# Designing a minibinder against MESH1

A protein surface that mixes hydrocarbon with polar groups poses a double problem: a binder must shield the greasy side chains from water without stranding the amides and charges beside them. The target here, guanosine-3',5'-bis(diphosphate) 3'-pyrophosphohydrolase MESH1, presents such a surface across its helices and loops. All structures and effects below are computed by a prediction model, so real binding may differ.

Target sequence: MEALHPTAKLMQGLQFAASKHRTQLRKDNETPYINHPINVATILAVEGGISDENVLIAALLHDTVEDTDTTFEEIAQHFGEEICAIVREVTDDKTLRKQERKRLQIEHAASSSENAKLVKLADKLDNLRDLNRKAPIGWTPERQEQYYVWAKKVVDNMRGTNVELERELDEIFKTKKLL

Starting binder, 69 residues: MSEREREREENRKLLKKAKEIGARLGKEYGKEEEVAELIDMISDLSVESAEQIRKIILLMATVLAGKAQ

Structure prediction before any mutation:
Amino acid sequence: MEALHPTAKLMQGLQFAASKHRTQLRKDNETPYINHPINVATILAVEGGISDENVLIAALLHDTVEDTDTTFEEIAQHFGEEICAIVREVTDDKTLRKQERKRLQIEHAASSSENAKLVKLADKLDNLRDLNRKAPIGWTPERQEQYYVWAKKVVDNMRGTNVELERELDEIFKTKKLL
Amino acid sequence: MSEREREREENRKLLKKAKEIGARLGKEYGKEEEVAELIDMISDLSVESAEQIRKIILLMATVLAGKAQ
Repeated sequence: MEALHPTAKLMQGLQFAASKHRTQLRKDNETPYINHPINVATILAVEGGISDENVLIAALLHDTVEDTDTTFEEIAQHFGEEICAIVREVTDDKTLRKQERKRLQIEHAASSSENAKLVKLADKLDNLRDLNRKAPIGWTPERQEQYYVWAKKVVDNMRGTNVELERELDEIFKTKKLL
Repeated sequence: MSEREREREENRKLLKKAKEIGARLGKEYGKEEEVAELIDMISDLSVESAEQIRKIILLMATVLAGKAQ
């Protein structure tokens, strides 16, 4: 393994995620799905002040196992065990019912690793910003409100992780009268 | 010039600036050719919005700054 450009691993992560998500759209049926991992990594870097490459790459990869045919073994092989462990912590078990997955996100949030908490906070922030911009097709106002309530429960279990990200999330919760 | 044509021209200018910044940083690390190849990979990712191109540039800069320490 030869020395590569300082950003090579980051760009390999981006290329991998873009390839895995290449045919997917966000729930607005317009936006390429790859925009979400890019947003999450950018939130961490720019708003969260995170320069740890492993955290940024894990953010780029965070939905690949959950939403594509990617396996954890594939991630470990290409990016190493540290990144794979973060992705594992932020990946839901799709064999469980949706409501159980949502309950477990609340219950497991506090025991997540620091790096997983960072990715989870940025992920919630991007999804809430998307919801503010345009609700997914077919969502009622009640379903939208339930999503904000649920997201706040998850975020509340990760307080003390990153002041800047928590401030941005709280601005959203404030506008929804959840603070 | 239409608003779409103006946006496309702005995106080309931003990508050109990103290549210039990347080349300068690559020269600093003695990795100019490798940086040029990575920037070309950005063009292959089907990322066409100026907003997403800016985000990729910021991610590159963040990693470079963290490793320059």

Each mutant is compared with the parent, the best design so far. Edits always refer to the binder. The model cannot place the starting design reliably on the target.

## Helix 3 and the loop before it

The first mutant combines Q52->E and I56->K, and the modelled interaction gets weaker. Both edits add charge to helix 3, but neither version docks convincingly, so contacts cannot explain the difference.

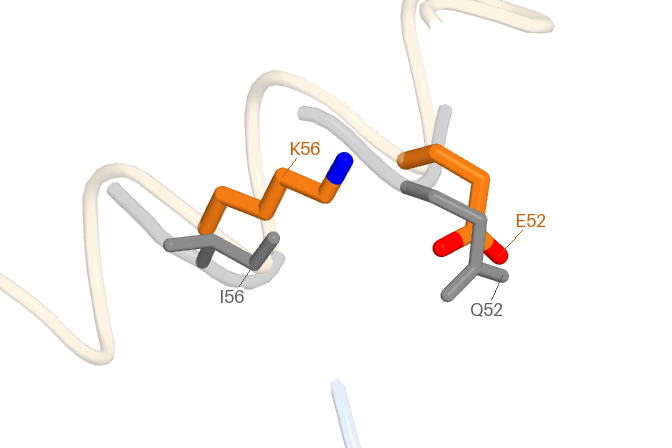
Q52->E and I56->K, with the old binder overlaid on the new pose and no target residue near enough to draw (close-ups show old side chains gray, new ones orange and target residues blue). Each close-up shows one of several predicted models, with close polar atoms joined by dashes; the text goes by what most predictions agree on, which may be fewer bonds.

With E48->F, T62->H and V63->S, the modelled interaction becomes much stronger, and a credible pose appears. Binder F48 lies against target L14, A18 and I38, a nonpolar patch that should suit a ring better than a carboxylate. Binder H62 rests on target A45 and V46 and hydrogen-bonds to the A45 backbone, while binder S63 hydrogen-bonds to target T7. The edits share the credit, and all pass into the new parent.

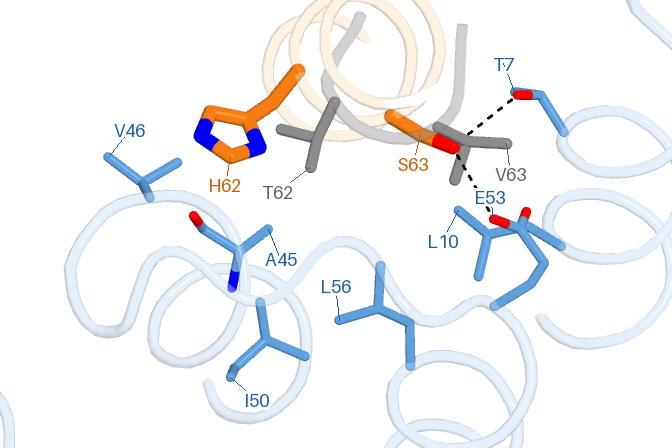
T62->H and V63->S with target T7, L10, A45, V46 and E53.

E9->R, F48->D and S63->V make the modelled interaction far weaker, leaving no dependable pose. Binder E9 has no lasting target contact in the parent. The likelier causes are a charge replacing the ring beside target L14 and the loss of the hydroxyl that bonds to target T7.

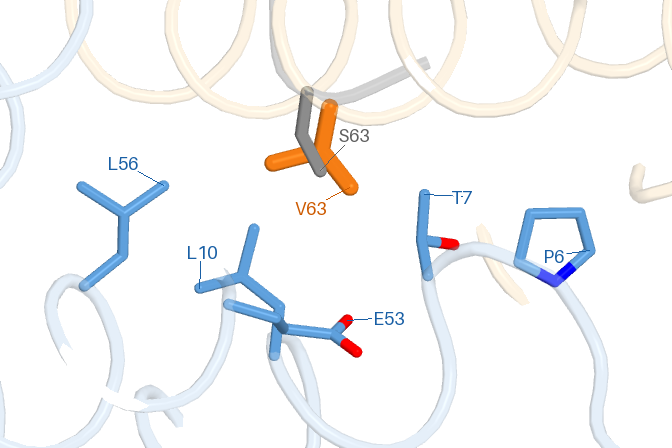
S63->V with target P6, T7 and L10.

## Helices 2 and 3 across the site

Next come I42->H, S43->H and H62->I, which weaken the modelled interaction greatly. Binder residue 42 shifts from target Q15 to M11, and residue 43 gives up its hydrogen bonds to Q15. Binder I62 still covers target A45 and V46 and reaches S51, but its side chain cannot hydrogen-bond. New contacts elsewhere apparently fail to offset these losses.

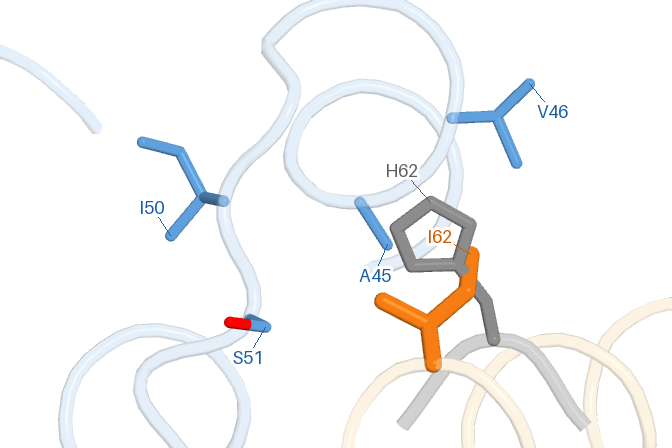
H62->I with target A45, V46, I50 and S51.

The modelled interaction is also much weaker with M41->K, H62->V and S63->V, and the pose becomes uncertain. Lysine puts a charge where binder M41 meets target A8, and the valines remove the polar groups that bond to target A45 and T7. Any of these could be responsible.

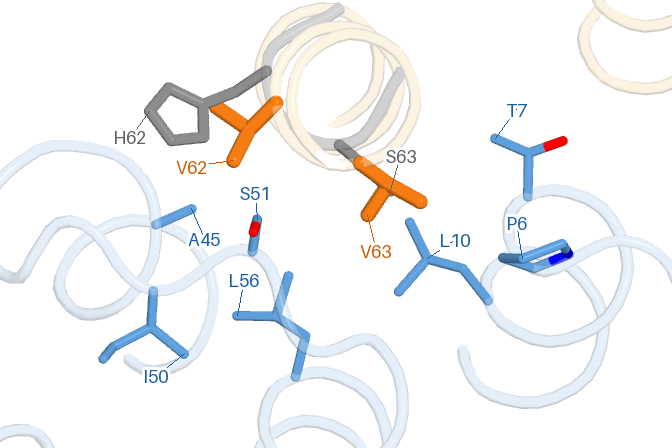
H62->V and S63->V with target T7, L10, A45 and S51.

Pairing F48->K with K55->R sharply weakens the modelled interaction, and no reliable placement remains. Like aspartate, lysine at binder position 48 is probably a poor partner for the nonpolar patch. The bulkier arginine may also disturb the fit of binder K55 against target I38 and N39.

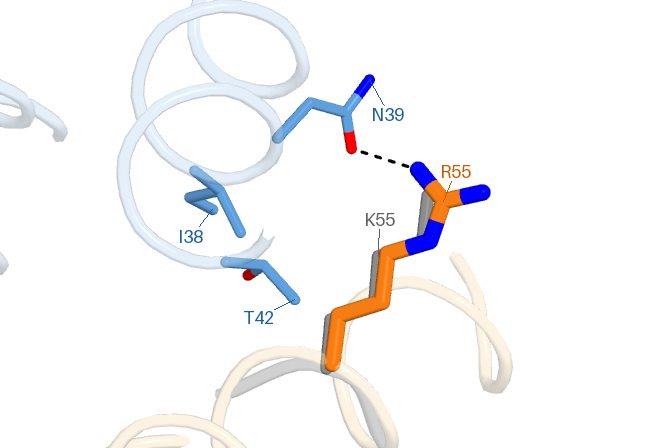
K55->R with target I38, N39 and T42.

For E34->I with K67->A, the modelled interaction is far weaker. Binder I34 gains contact with target H5, where E34 only grazes L4. Alanine, however, cannot reproduce the salt bridge from binder K67 to target E53, and the hydrogen bond to the target S51 backbone goes too. Helix 2 also loses contacts with target A8 and Q15.

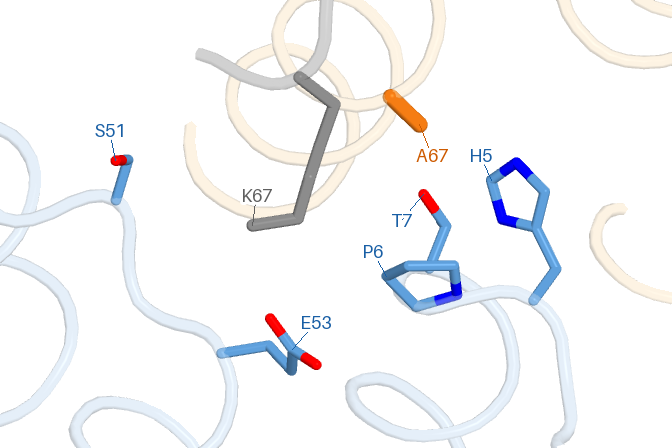
K67->A with target H5, P6, S51 and E53.

M41->L, Q52->N and I56->P together give a much weaker modelled interaction and no trustworthy pose. Proline probably disrupts helix 3 just where binder I56 fits against target L14 and I38. Asparagine may be too short to keep the hydrogen bond from binder Q52 to target N35, and leucine reshapes the contact with target A8.

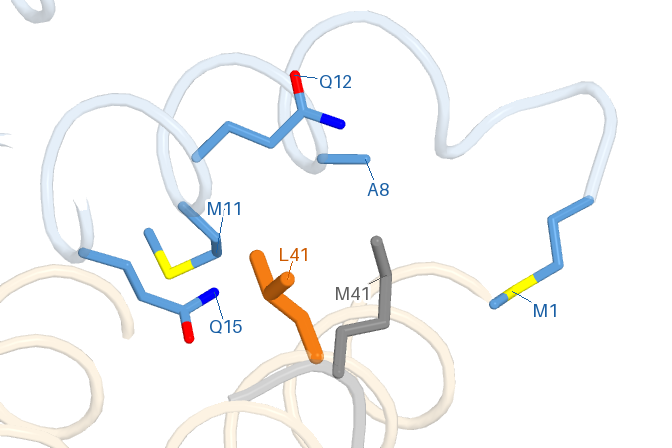
M41->L, with the mutant overlaid on the parent's pose, near target A8, M11 and Q15.

## Outside the contact surface

Introducing E10->R and I53->K makes the modelled interaction stronger. Neither binder position touches the target consistently, before or after, so direct contacts do not explain the gain. Helix 2 does shift: binder E34 engages target H5 and P6, and binder I42 meets target M11, while contacts with target T7 and A8 fade. Both edits carry forward into the new parent.

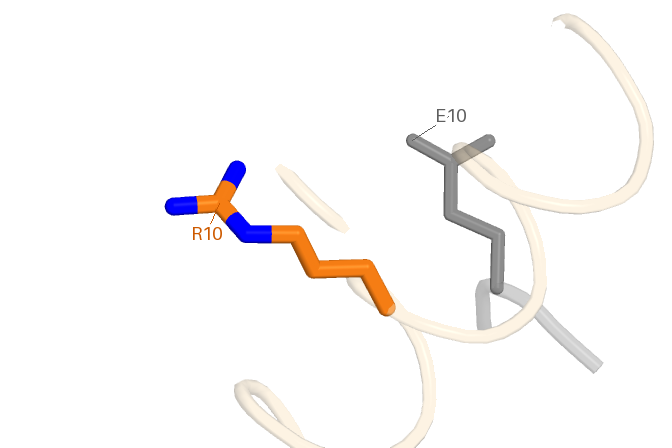
E10->R, with the old binder overlaid on the new pose and no target residue near enough to draw.

## The target's N-terminal segment and neighboring helices

Under E37->A and M60->Y, the modelled interaction weakens greatly and the pose is no longer dependable. Binder E37 only brushes target H5, whereas binder M60 sits among target T7, L10, M11 and L14. A rigid aromatic ring may be too large for that space.

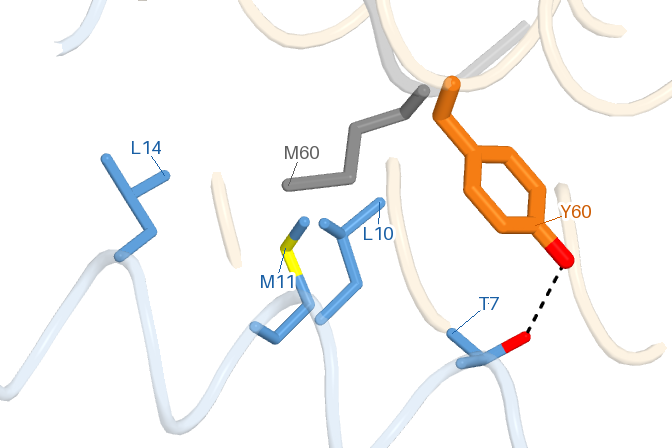
M60->Y with target T7, L10, M11 and L14.

I42->D plus K55->L yields a far weaker modelled interaction, without a settled pose. Aspartate replaces the hydrocarbon facing target M11 with a charge. Leucine lacks the amine that lets binder K55 hydrogen-bond to target N39.

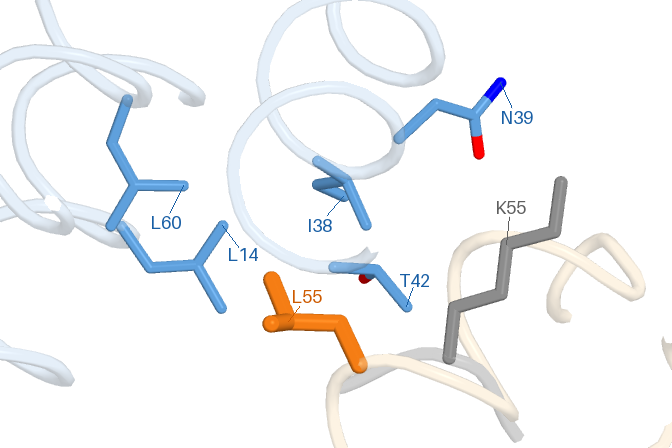
K55->L with target I38, N39 and T42.

The mutant carrying E34->P, L38->K and M41->Y has a much weaker modelled interaction and cannot be placed reliably. The backbone of binder E34 hydrogen-bonds to target H5, an arrangement that proline could upset. The other edits bring charge and bulk to light contacts with target H5, T7 and M11.

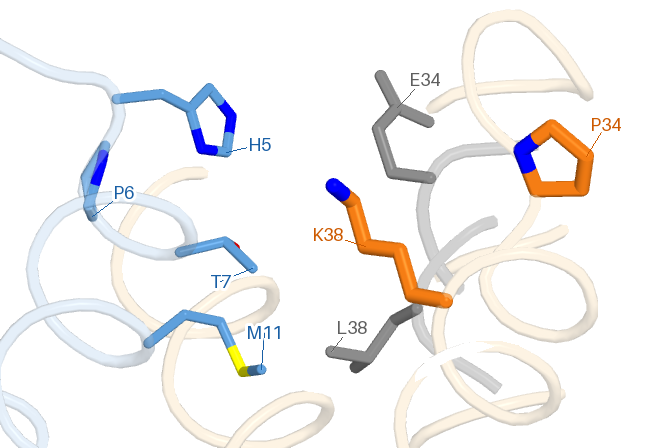
E34->P and L38->K with target H5, P6, T7 and M11.

E34->H with L58->K leaves the modelled interaction far weaker. Binder H34 keeps the backbone hydrogen bond to target H5 and the contact with P6, and binder K58 grazes target V46 just as leucine does. These nearly unchanged contacts do not account for the drop.

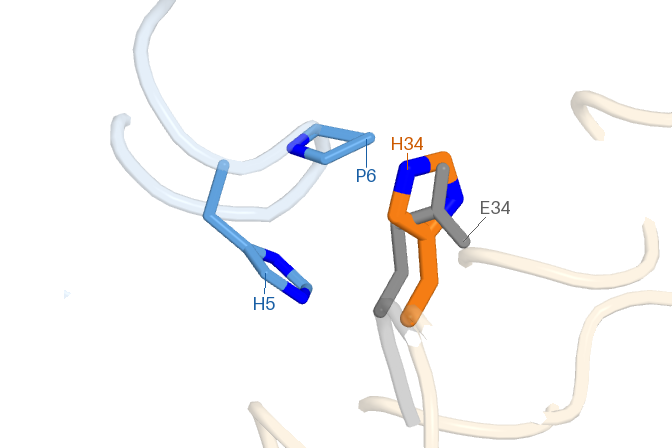
E34->H with target H5 and P6.

When I42->Y joins K67->N, the modelled interaction gets much weaker and the docking turns uncertain. Short, neutral asparagine cannot form the lysine's salt bridge to target E53, and tyrosine may crowd target M11.

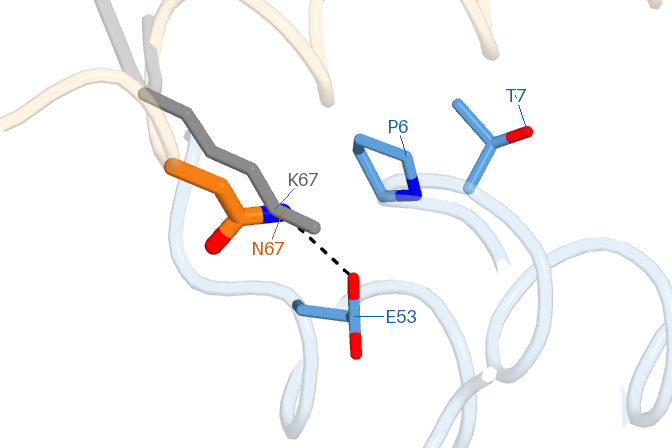
K67->N with target P6, T7 and E53.

A large weakening of the modelled interaction follows L58->F, L59->I and K67->R. Binder F58 makes fuller contact with target V46, but binder I59, branched closer to the backbone, loses target L10 and L56 while keeping A41 and T42. Binder R67 retains the positive charge yet forms neither the salt bridge to target E53 nor the hydrogen bond to the P6 backbone. Reach and shape seem to matter as well as chemical class.

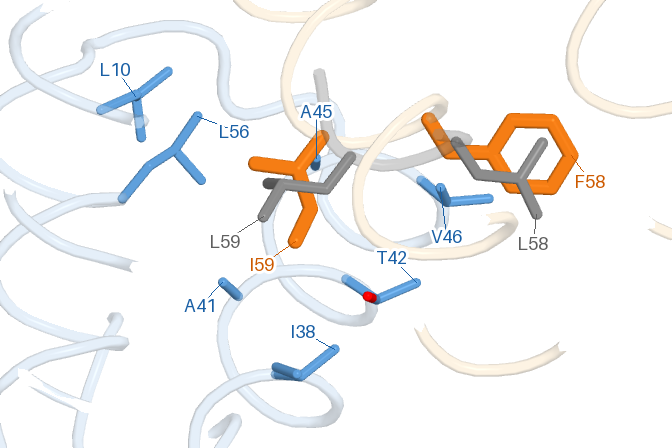
L58->F and L59->I with target L10, A41, T42, V46 and L56.

E37->Y and K55->R produce a much weaker modelled interaction. Binder Y37 settles against target H5. Binder R55 still touches target I38 and hydrogen-bonds to N39, but sits less snugly on N39 and loses the backbone-mediated bond to target T42. That looser fit may contribute, though neither edit is tested alone.

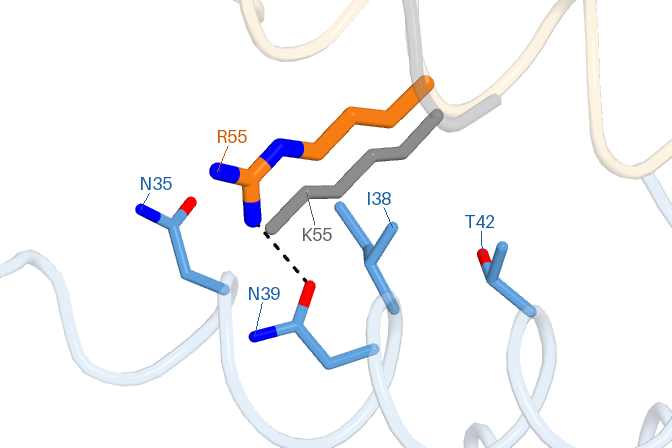
K55->R with target N35, I38, N39 and T42.

With M60->G alone, the modelled interaction grows stronger. Methionine contacts target T7, L10, M11 and L14, whereas glycine only skims T7 and L10. Binder L38 and I56 now reach target M11 in place of binder I42, and binder G66 forms a backbone hydrogen bond with target S51. Removing the side chain may let the helices seat better, which also fits the result for the mutant containing M60->Y. The edit is kept.

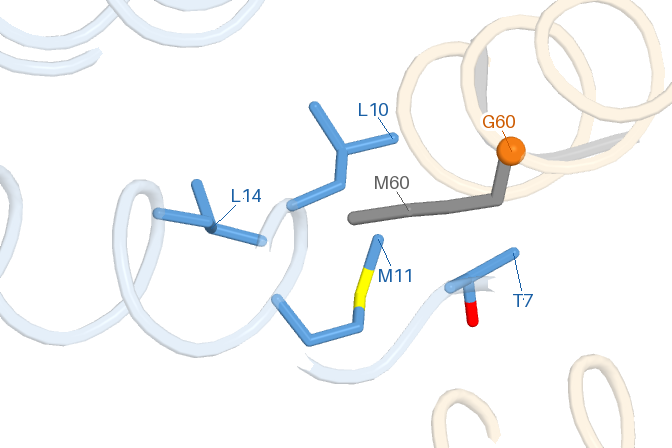
M60->G with target T7, L10, M11 and L14.

## What the target asks of a binder

The best design carries E10->R, E48->F, I53->K, M60->G, T62->H and V63->S. Its pose is predicted with confidence, and its modelled interaction is far stronger than the starting design's.

Final binder: MSERERERERNRKLLKKAKEIGARLGKEYGKEEEVAELIDMISDLSVFSAEQKRKIILLGAHSLAGKAQ

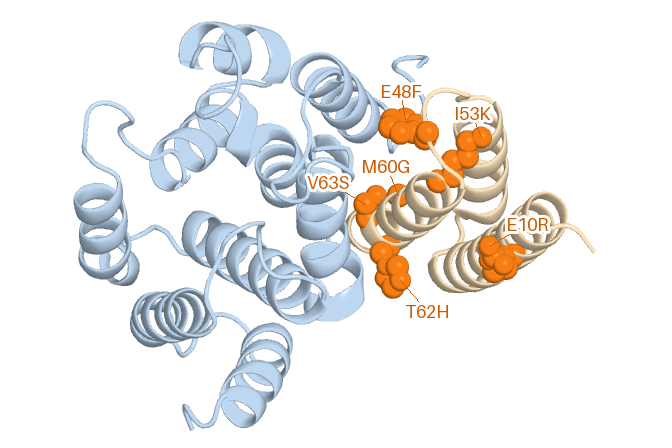
The final complex, with the target pale blue, the binder pale orange and side chains that differ from the start as orange spheres.

The predictions favor a nonpolar center: binder F48 on target L14 and A18, binder I56 on target M11, L14 and I38, and binder L59 on target L10, A41 and L56. Binder L38 and M41 help cover target M11, and binder H62 covers target A45 and V46. At binder position 60, glycine is preferred to methionine, the only preference established by a single edit.

Around that center, they favor polar side chains of suitable reach: binder Q52 for target N35, binder K55 for target N39, and binder K67 for target E53 and the P6 backbone. Binder E34 and G66 add backbone hydrogen bonds with target H5 and S51.

Judging from combined edits, the predictions argue against charge at binder positions 48 and 56, proline within the contacting helices, bulk at 60, and replacing H62, S63 or the lysines at 55 and 67, even with arginine for those lysines.